User: How does an antibody grip a helical surface that mixes positive and negative side chains with exposed backbone and small hydrophobic patches? The target is a Pseudomonas helix-turn-helix domain-containing protein.

Target sequence: MSKIGNRLREERTRLGMTQGSFAIAGGVQANAQGKYERGERSPNALYLVQLLTLGVDTFYVVTGSRTTPRLSDNQISEQNFLQRLSILSEREKKAVLNLMKCVTKER

Starting antibody Fv: VH: QVQLQESGAELVRPGASVKLSCKASGYTSIGAVFNWVKQRPGQGLEWIGNIVPAIDHANYNQKFKDKATLTVDKSSNTAYIQLSSPTSEDSAVYYCTRTHLDDEYWGQGTTLTVSA VL: DIQLTQSPALMSASPGEKVTMTCSASSSIDYIYWYQQKPRSSPKPWIYLTSNLASGVPARFSGSGSGTSYSLTISSMEAEDAATYYCQQKDDSPFTFGGGTKLELK

A model of the two together, with the target as the first chain:
């Protein structure tokens, strides 16, 4: 079984979804989804982009490396920080980023 | 901080349709899937089906296809299971479940009792 | 449908004892999921993707297996481990459960 096919099935079962749901989201027949997971056919980029609506880590599926870390207490805190940044004015963002540059540069 | 809150216990007469709910809080709508699981008293677990709000698609265990109807209200992030023509065999605890990344969450369960 | 057969249906273990229970699938699957359930409580996710411990699960638990044969192991029984354990497959719809293994404290 191909590494891409294995990781695709891994993501699907972890999310608690059927092959039919992945096929609908990716715009393919249910038969094609099974072939992707067994490594008998390679999914294309359009299919993978459409799986983002289901919360699939498509970078992991393709590369074996996670782009979005699995959530822990620390990672939830980091996501909250990024959300708070997004509501700041440009002046406020610049101030925060300058502070971070100073702190990280001195280390 | 993810929570699944299921509706309260129900006592119904045979044939009186019933609708159970499962509200998810602390989530965005992206990546949502609601699975429903049945457990009769003293028995094991049975998967009923699931519903994926992003594509508005329900999938059923064939055993339950004529018994259960799964729907979702995306604006309130609430999943529903409607049981048609209930009989005593439908008396059970009904769980909703949802996965967020590596973590799977289960509701507290709704006890349905169908009077004889 | 993929049938999951758990063995044994009932077992007992003394504190400190190694416990192993099995889940056999009627056809090959890639991943198994395990749940712990205590009386009057909802099932708790215990092991996901065959071998990964869910949050809060003690390190004495482990999962292994492939194909049609999977197992859950407790390296050293604790009183709180007494529960019913269910396996589930999500490879193919319907997402069937095993019949459960009830683990009692001896």
């Amino acid at each position: 079984m191909s590494k891409i096919g294995n990781r695709l099935r891994e993501e699907r079962t972890r999310l608690g979804m059927t092959q039919g749901s992945f096929a609908i989201a990716g715009g393919v027949q249910a038969n094609a989804q099974g072939k992707y997971e067994r490594g008998e056919r390679s999914p294309n980029a359009l299919y993978l982009v459409q799986l983002l609506t289901l919360g699939v880590d498509t970078f992991y599926v393709v590369t074996g490396s996670r782009t979005t870390p699995r959530l822990s207490d620390n990672q939830i805190s980091e996501q909250n920080f990024l959300q708070r940044l997004s509501i700041l004015s440009e002046r406020e963002k610049k101030a925060v980023l300058n502070l971070m540059k100073c702190v990280t540069k001195e280390r | 901080q993810v929570q699944l809150q299921e509706s309260g216990a129900e006592l119904v007469r045979p044939g009186a349709s019933v609708k159970l709910s499962c509200k998810a809080s602390g989530y965005t709508s992206i990546g949502a899937v609601f699975n429903w699981v049945k457990q009769r008293p003293g028995q094991g677990l049975e998967w009923i089906g699931n519903i994926v709000p992003a594509i508005d698609h329900a999938n059923y265990n064939q055993k339950f296809k004529d018994k259960a109807t799964l729907t979702v209200d995306k604006s309130s992030n609430t999943a529903y299971i409607q049981l048609s023509s209930p009989t005593s065999e439908d008396s059970a605890v009904y769980y909703c479940t949802r996965t967020h990344l590596d973590d799977e969450y289960w509701g507290q369960g709704t006890t349905l009792t169908v009077s004889a | 449908d993929i049938q999951l057969t758990q063995s044994p249906a009932l077992m007992s273990a003394s504190p400190g004892e190694k416990v192993t229970m099995t889940c056999s699938a009627s056809s090959s699957i890639d991943y198994i999921y395990w749940y712990q359930q205590k009386p009057r409580s909802s099932p708790k996710p215990w092991i996901y993707l065959t071998s990964n411990l869910a949050s809060g699960v003690p390190a004495r638990f482990s999962g292994s297996g492939s194909g049609t044969s999977y197992s859950l192991t407790i390296s050293s029984m604790e009183a709180e481990d007494a529960a019913t354990y269910y396996c589930q497959q999500k490879d193919d719809s319907p997402f069937t459960f095993g019949g459960g293994t009830k683990l009692e404290l001896k």

Reply: It has to match shape and charge while replacing the hydrogen bonds that polar groups make with water. All structures and binding effects here are computed predictions, not measurements. H: and L: mark the antibody's heavy and light chains, unprefixed residues are the target's, and numbering is sequential along each chain. Each round builds on the baseline, the best design so far.

User: Is H:D102T + L:D30Q expected to increase affinity?

Reply: Yes, an increase is expected, and this becomes the baseline. H:Asp102 forms a salt bridge with Arg70, whereas H:Thr102 rests against Arg14. L:Gln30 stays against Arg9, replacing a salt bridge with a hydrogen bond. Neutral side chains may cost less to pull out of water here, though neither mutation can be credited alone.

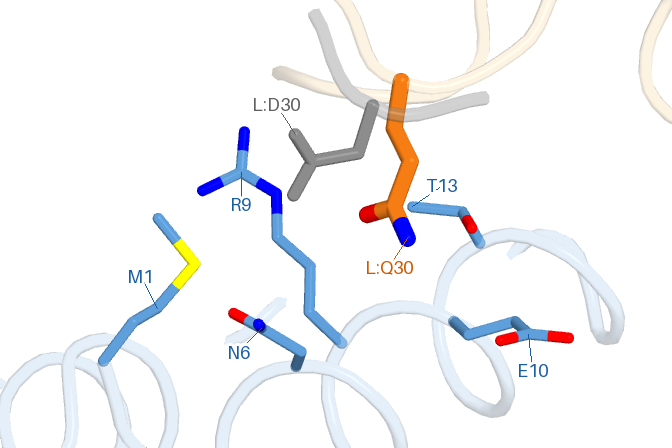
L:D30Q near Asn6, Arg9 and Glu10, with the old side chain gray, the new one orange and target residues blue. In every panel, a dashed line is a polar contact in that particular model; the description keeps to bonds found in a majority of the models.

User: Would H:G31F + H:L101G hurt the binder's grip?

Reply: Yes, predicted binding weakens greatly, so the baseline stays. Both original residues only graze the target around Leu15 and Gly55. The variant has no reliable modelled placement, so contacts cannot explain the loss.

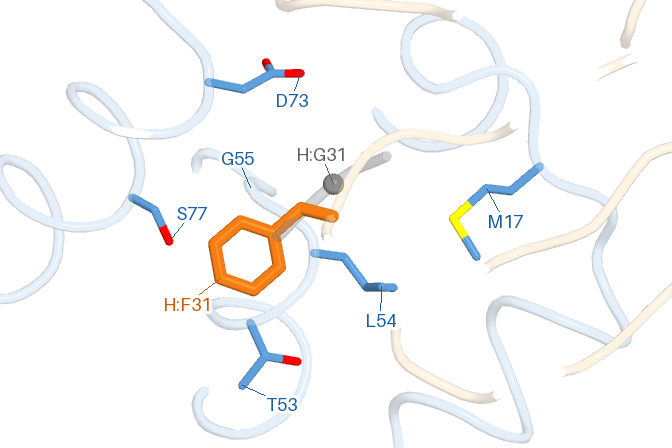
H:G31F with Met17, Thr53 and Leu54.

User: If we make H:I55L + H:N59S, do we lose affinity?

Reply: No, predicted affinity is about the same, and the baseline stands. H:Leu55 keeps isoleucine's contacts with Ser21 and Ala25 but loses Ile24 and Leu54. H:Ser59 preserves asparagine's hydrogen bonds to Thr18 and Ser21. New packing elsewhere, including H:Val33 against Gly16, may offset the losses.

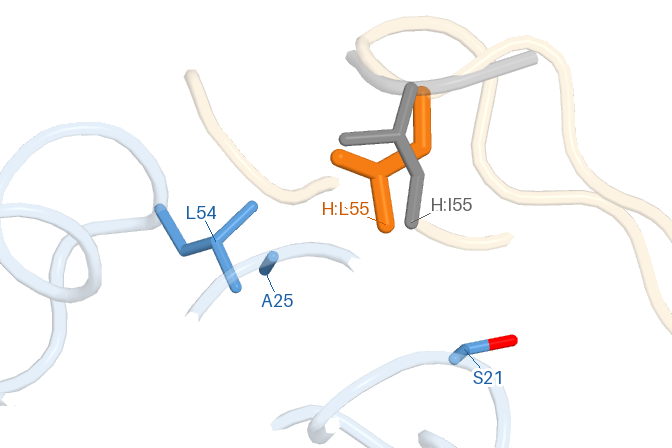
H:I55L near Ser21, Ala25 and Leu54, with the old binder overlaid on the new pose.

User: Is binding gained or reduced with H:I30P + L:Y33R?

Reply: Neither; it is predicted to be essentially unchanged, and the pair is left out. H:Pro30 gives up most of isoleucine's packing against Thr53 and Leu54. L:Arg33 keeps tyrosine's hydrogen bond to the Thr13 backbone and adds one to the Arg14 backbone, perhaps compensating.

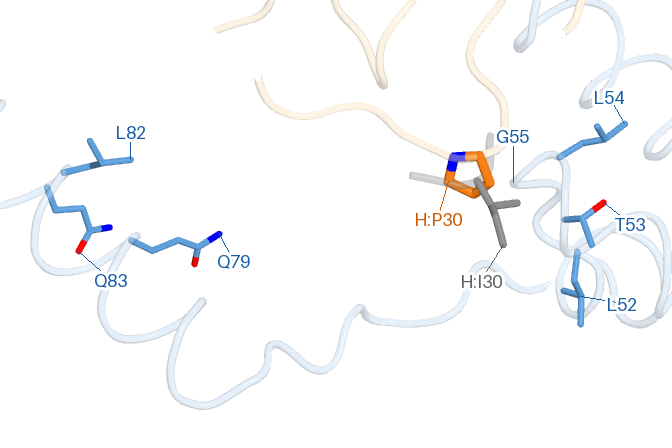
H:I30P with Thr53, Leu54 and Gly55.

User: Is H:L101R + L:S93E likely to harm binding?

Reply: No, it is likely neutral, and is not kept. From marginal contacts, H:Arg101 gains a hydrogen bond to Arg14 through its own backbone, and L:Glu93 settles against Thr18. Losses elsewhere, at Ser21, Thr53 and Leu54, may cancel these gains.

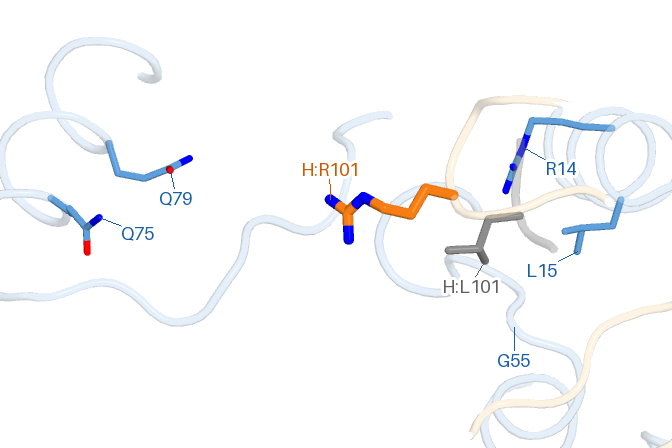
H:L101R with Arg14, Leu15 and Gln75.

User: Should we expect higher affinity from H:N50Y + H:H57F?

Reply: No, a large decrease is expected, and both are dropped. In the baseline, H:Asn50 hydrogen-bonds to the Gly16 backbone, while H:His57 bonds to Ser21 and touches Ile24. The variant cannot be placed with confidence. Plausibly tyrosine crowds the Gly16 loop, and phenylalanine cannot replace histidine's hydrogen bond.

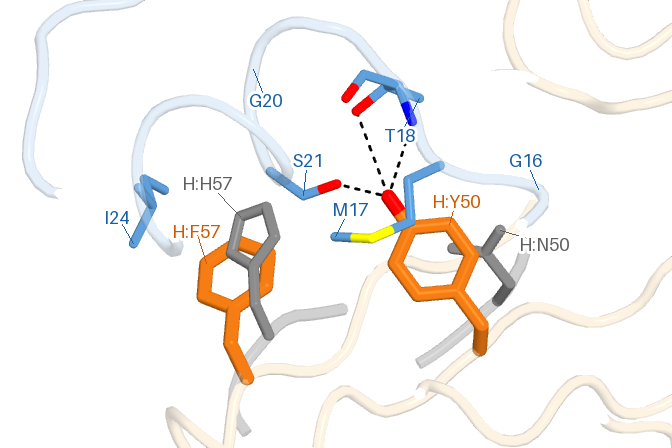
H:N50Y + H:H57F with Gly16, Ser21 and Ile24.

User: Would H:N59Q + H:L101V loosen the grip?

Reply: Yes, it is predicted to weaken binding, so the baseline holds. H:Gln59 still touches Thr18 but loses the hydrogen bonds to Thr18 and Ser21. H:Val101 gains a backbone hydrogen bond to Arg14 and contact with Ile76, and the binder shifts. Glutamine may be too long for bonds that asparagine and serine both make, though valine could share the blame.

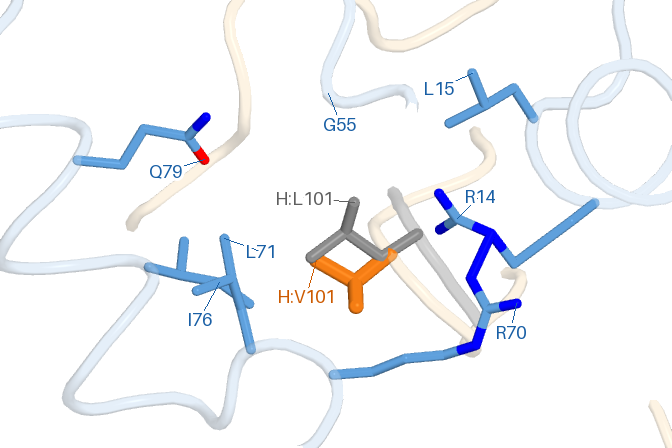
H:L101V with Arg14, Leu15 and Ile76.

User: If we make L:Q30I + L:K90E, does affinity fall?

Reply: Yes, computed affinity falls sharply, and the pair is discarded. Isoleucine cannot reproduce the L:Gln30 side-chain hydrogen bond to Arg9. L:Lys90 lies loosely by Arg12, Thr13 and Gly16, where backbone oxygens might disfavor glutamate. Both ideas are tentative, since no dependable pose emerges.

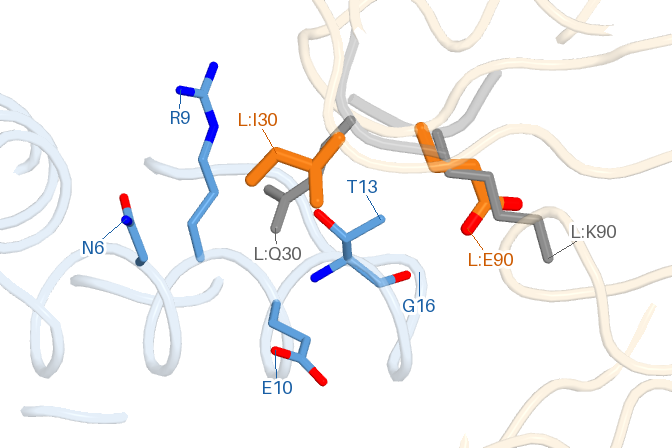
L:Q30I + L:K90E with Arg9, Thr13 and Gly16.

User: Is binding gained or reduced with H:Y27W + L:K90R?

Reply: Gained, in the prediction, making this the baseline. L:Arg90 engages where lysine hardly did: it lies against Thr13, hydrogen-bonds to that residue's backbone, and bonds to Arg12 through its own backbone. H:Asn35 also gains a bond to the Gly16 backbone. Neither H:Tyr27 nor H:Trp27 contacts the target steadily, so an effect from that mutation would presumably be indirect; the pair cannot be separated.

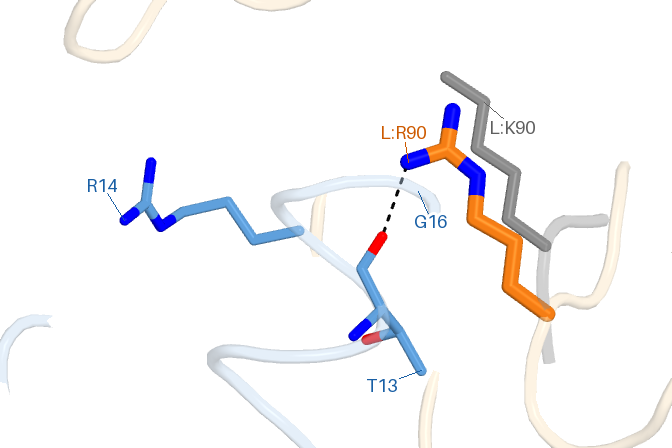
L:K90R with Thr13, Arg14 and Gly16.

User: Is H:T99M + L:S93D likely to be harmful?

Reply: No, it is likely beneficial, and both join the baseline. H:Met99 touches Leu15 as threonine did, and its flexible, nonpolar side chain may fit leucine better. L:Asp93 sits against Thr18, which serine only brushed. Either could supply the gain.

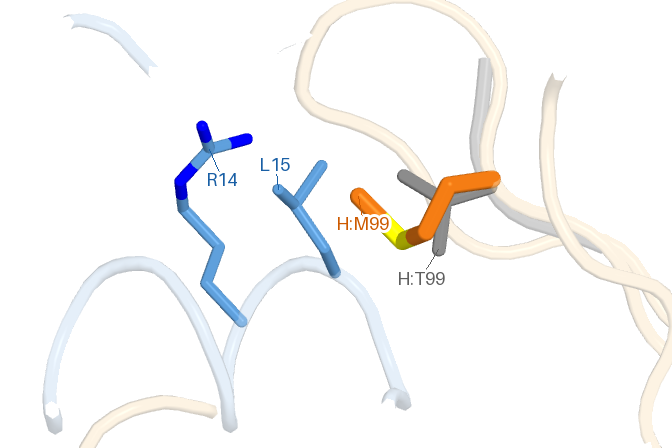
H:T99M near Arg14 and Leu15, with the old binder overlaid on the new pose.

User: Is H:I55M + H:L101I expected to raise affinity?

Reply: No, a decrease is expected, so neither is kept. H:Met55 retains Ser21, Ile24 and Ala25 but loses Leu54. H:Ile101 gains a backbone hydrogen bond to Arg14, which leucine only skims. Losing Leu54 is tolerated in the H:I55L round, so these contacts do not clearly explain the decline.

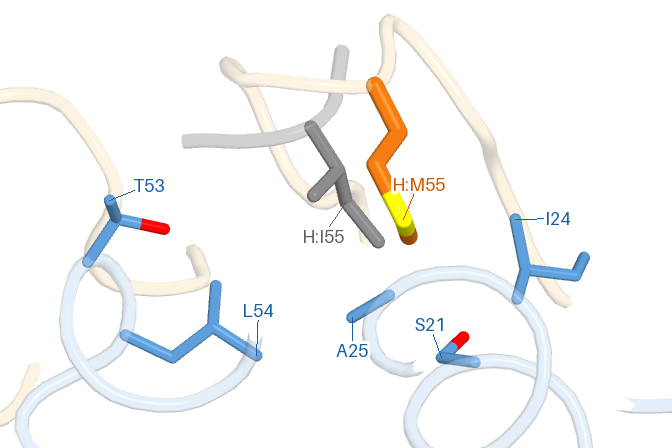
H:I55M with Ser21, Ile24, Ala25 and Leu54.

User: Would H:S29K + H:N35D hurt the grip?

Reply: Yes, modelled binding weakens, and the baseline stays. H:Lys29 loses serine's faint contact with Ser72, and H:Asp35 loses the hydrogen bond to the Gly16 backbone. Asparagine can donate to a backbone oxygen and charged aspartate cannot, which may explain the loss.

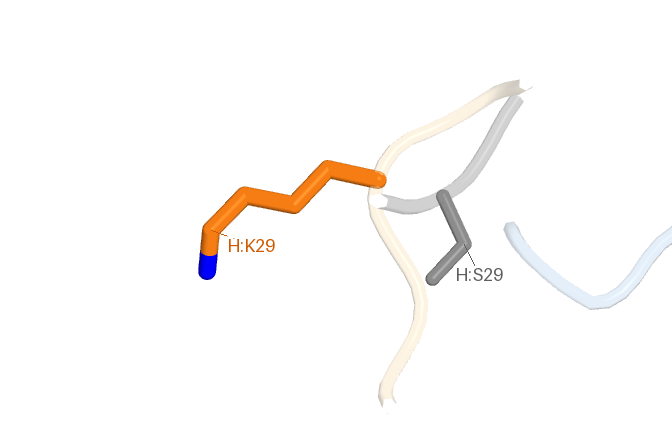
H:S29K, with the old binder overlaid on the new pose and no target residue close enough to draw.

User: If we make H:G31S + L:F95R, do we lose affinity?

Reply: Yes, predicted affinity drops steeply, and the pair is rejected. H:Gly31 has no stable contact, but L:Phe95 covers Gly16, Met17 and Thr18. Arginine might put a poorly solvated charge where that ring lies, though the variant's pose is too uncertain to tell.

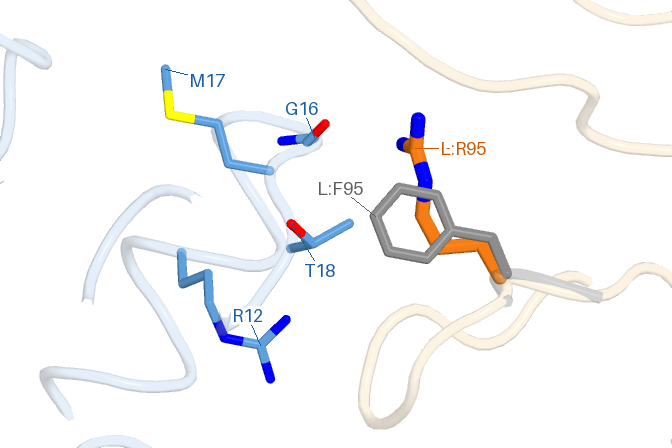
L:F95R near Gly16, Met17 and Thr18, with the variant overlaid on the earlier pose.

User: Is binding gained or reduced with H:G31F + L:R90L?

Reply: Greatly reduced, by prediction, so the baseline remains. L:Leu90 keeps the Arg12 bond and Thr13 packing but loses arginine's bond to the Thr13 backbone. H:Phe31 reaches Gln83, the binder shifts, and H:Asn35 loses its Gly16 bond. Added bulk and lost hydrogen bonds may both contribute.

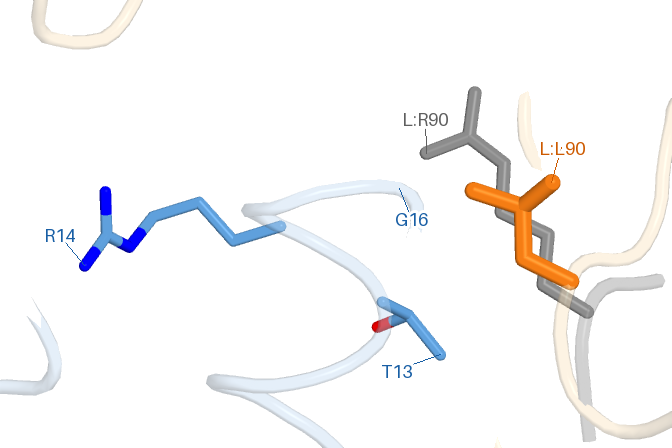
L:R90L with Thr13, Arg14 and Gly16.

User: Is H:G31Y + L:L49D likely to harm binding?

Reply: Yes, it is likely very harmful, and is dropped. L:Leu49 rests against Glu10, whereas L:Asp49 brings a like charge beside it, probably causing repulsion. H:Tyr31 gains contact with Thr53 and Leu54, but the binder moves, losing hydrogen bonds to the Arg14 and Gly16 backbone.

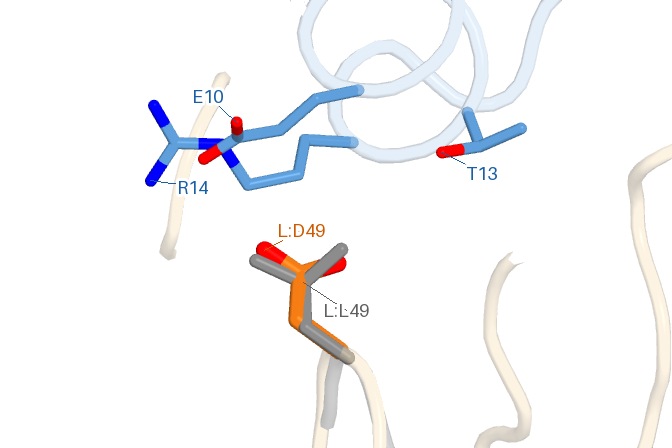
L:L49D with Glu10, Thr13 and Arg14.

User: Is H:G31T + L:L49H expected to increase affinity?

Reply: No, a large decrease is expected, leaving the baseline in place. L:His49 keeps the Glu10 contact, touches Arg14, and hydrogen-bonds to Thr13 and the Glu10 backbone. H:Thr31 just reaches Thr53 and Leu54. These added contacts do not explain the loss.

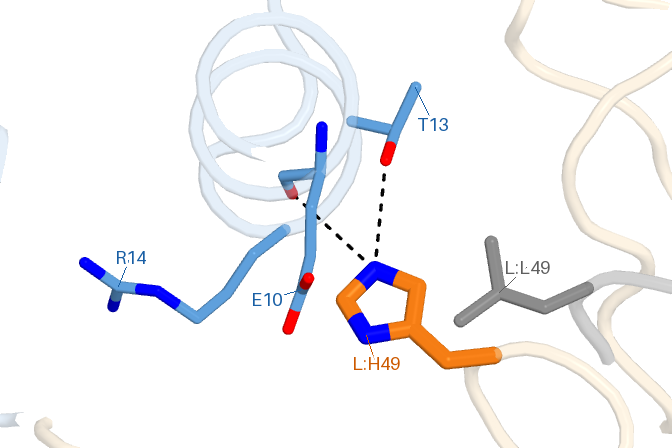
L:L49H with Glu10, Thr13 and Arg14.

User: Would H:G31S + L:Y31G hurt the grip?

Reply: No, binding is predicted to hold steady, and the baseline is retained. H:Ser31 adds a hydrogen bond to the Thr53 backbone, while L:Gly31 gives up tyrosine's bond and packing with Glu10. The effects may cancel or both be small. Serine's tolerance here points to L:F95R as the likelier problem in their earlier pairing.

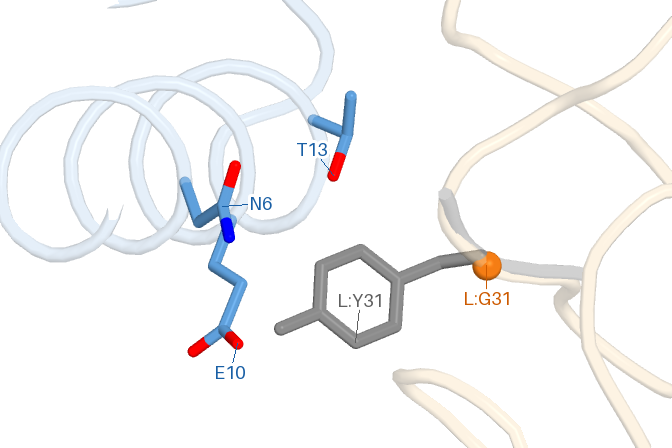
L:Y31G with Asn6, Glu10 and Thr13.

User: Which design comes out best?

Reply: The one carrying H:Y27W + H:T99M + H:D102T + L:D30Q + L:K90R + L:S93D. Its predicted binding is far better than the starting design's, with a confidently modelled interface.

Final sequence: VH: QVQLQESGAELVRPGASVKLSCKASGWTSIGAVFNWVKQRPGQGLEWIGNIVPAIDHANYNQKFKDKATLTVDKSSNTAYIQLSSPTSEDSAVYYCTRMHLTDEYWGQGTTLTVSA VL: DIQLTQSPALMSASPGEKVTMTCSASSSIQYIYWYQQKPRSSPKPWIYLTSNLASGVPARFSGSGSGTSYSLTISSMEAEDAATYYCQQRDDDPFTFGGGTKLELK

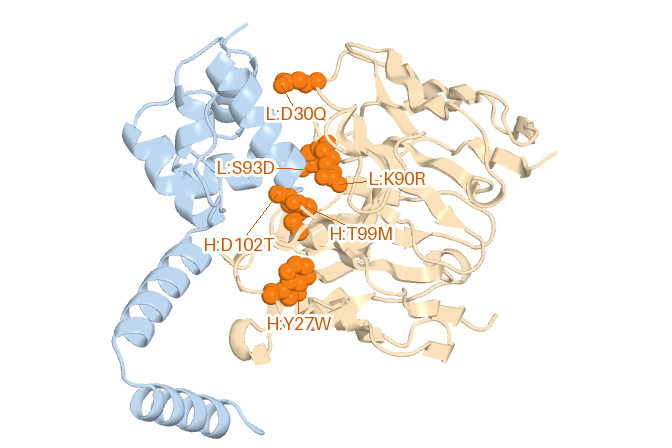
The final complex, with the target pale blue, the binder pale orange and side chains that differ from the start as orange spheres.

User: What does this target want from a binder?

Reply: The predictions favor a close fit around the loop from Gly16 to Thr18: short hydrogen-bonding side chains at H:Asn35, H:Asn50 and H:Asn59, nonpolar cover from L:Phe95, H:Val33 and H:Trp47, and L:Asp93 against Thr18.

Along the preceding helix, they favor L:Arg90 and L:Tyr33 bonding to target backbone, and neutral L:Gln30 beside Arg9, with L:Asp91 supplying the salt bridge. Nonpolar packing comes from L:Leu49 at Glu10, H:Met99 at Leu15 and, farther along, H:Ile55 at Ile24 and Ala25.

They disfavor losing hydrogen-bond donors near Thr13 and Gly16, putting a charge in place of L:Phe95, and replacing L:Leu49 with aspartate or histidine. Every tested replacement for H:Gly31 larger than serine also accompanies a large predicted loss. Because the mutations come in pairs, these single-position preferences remain inferences.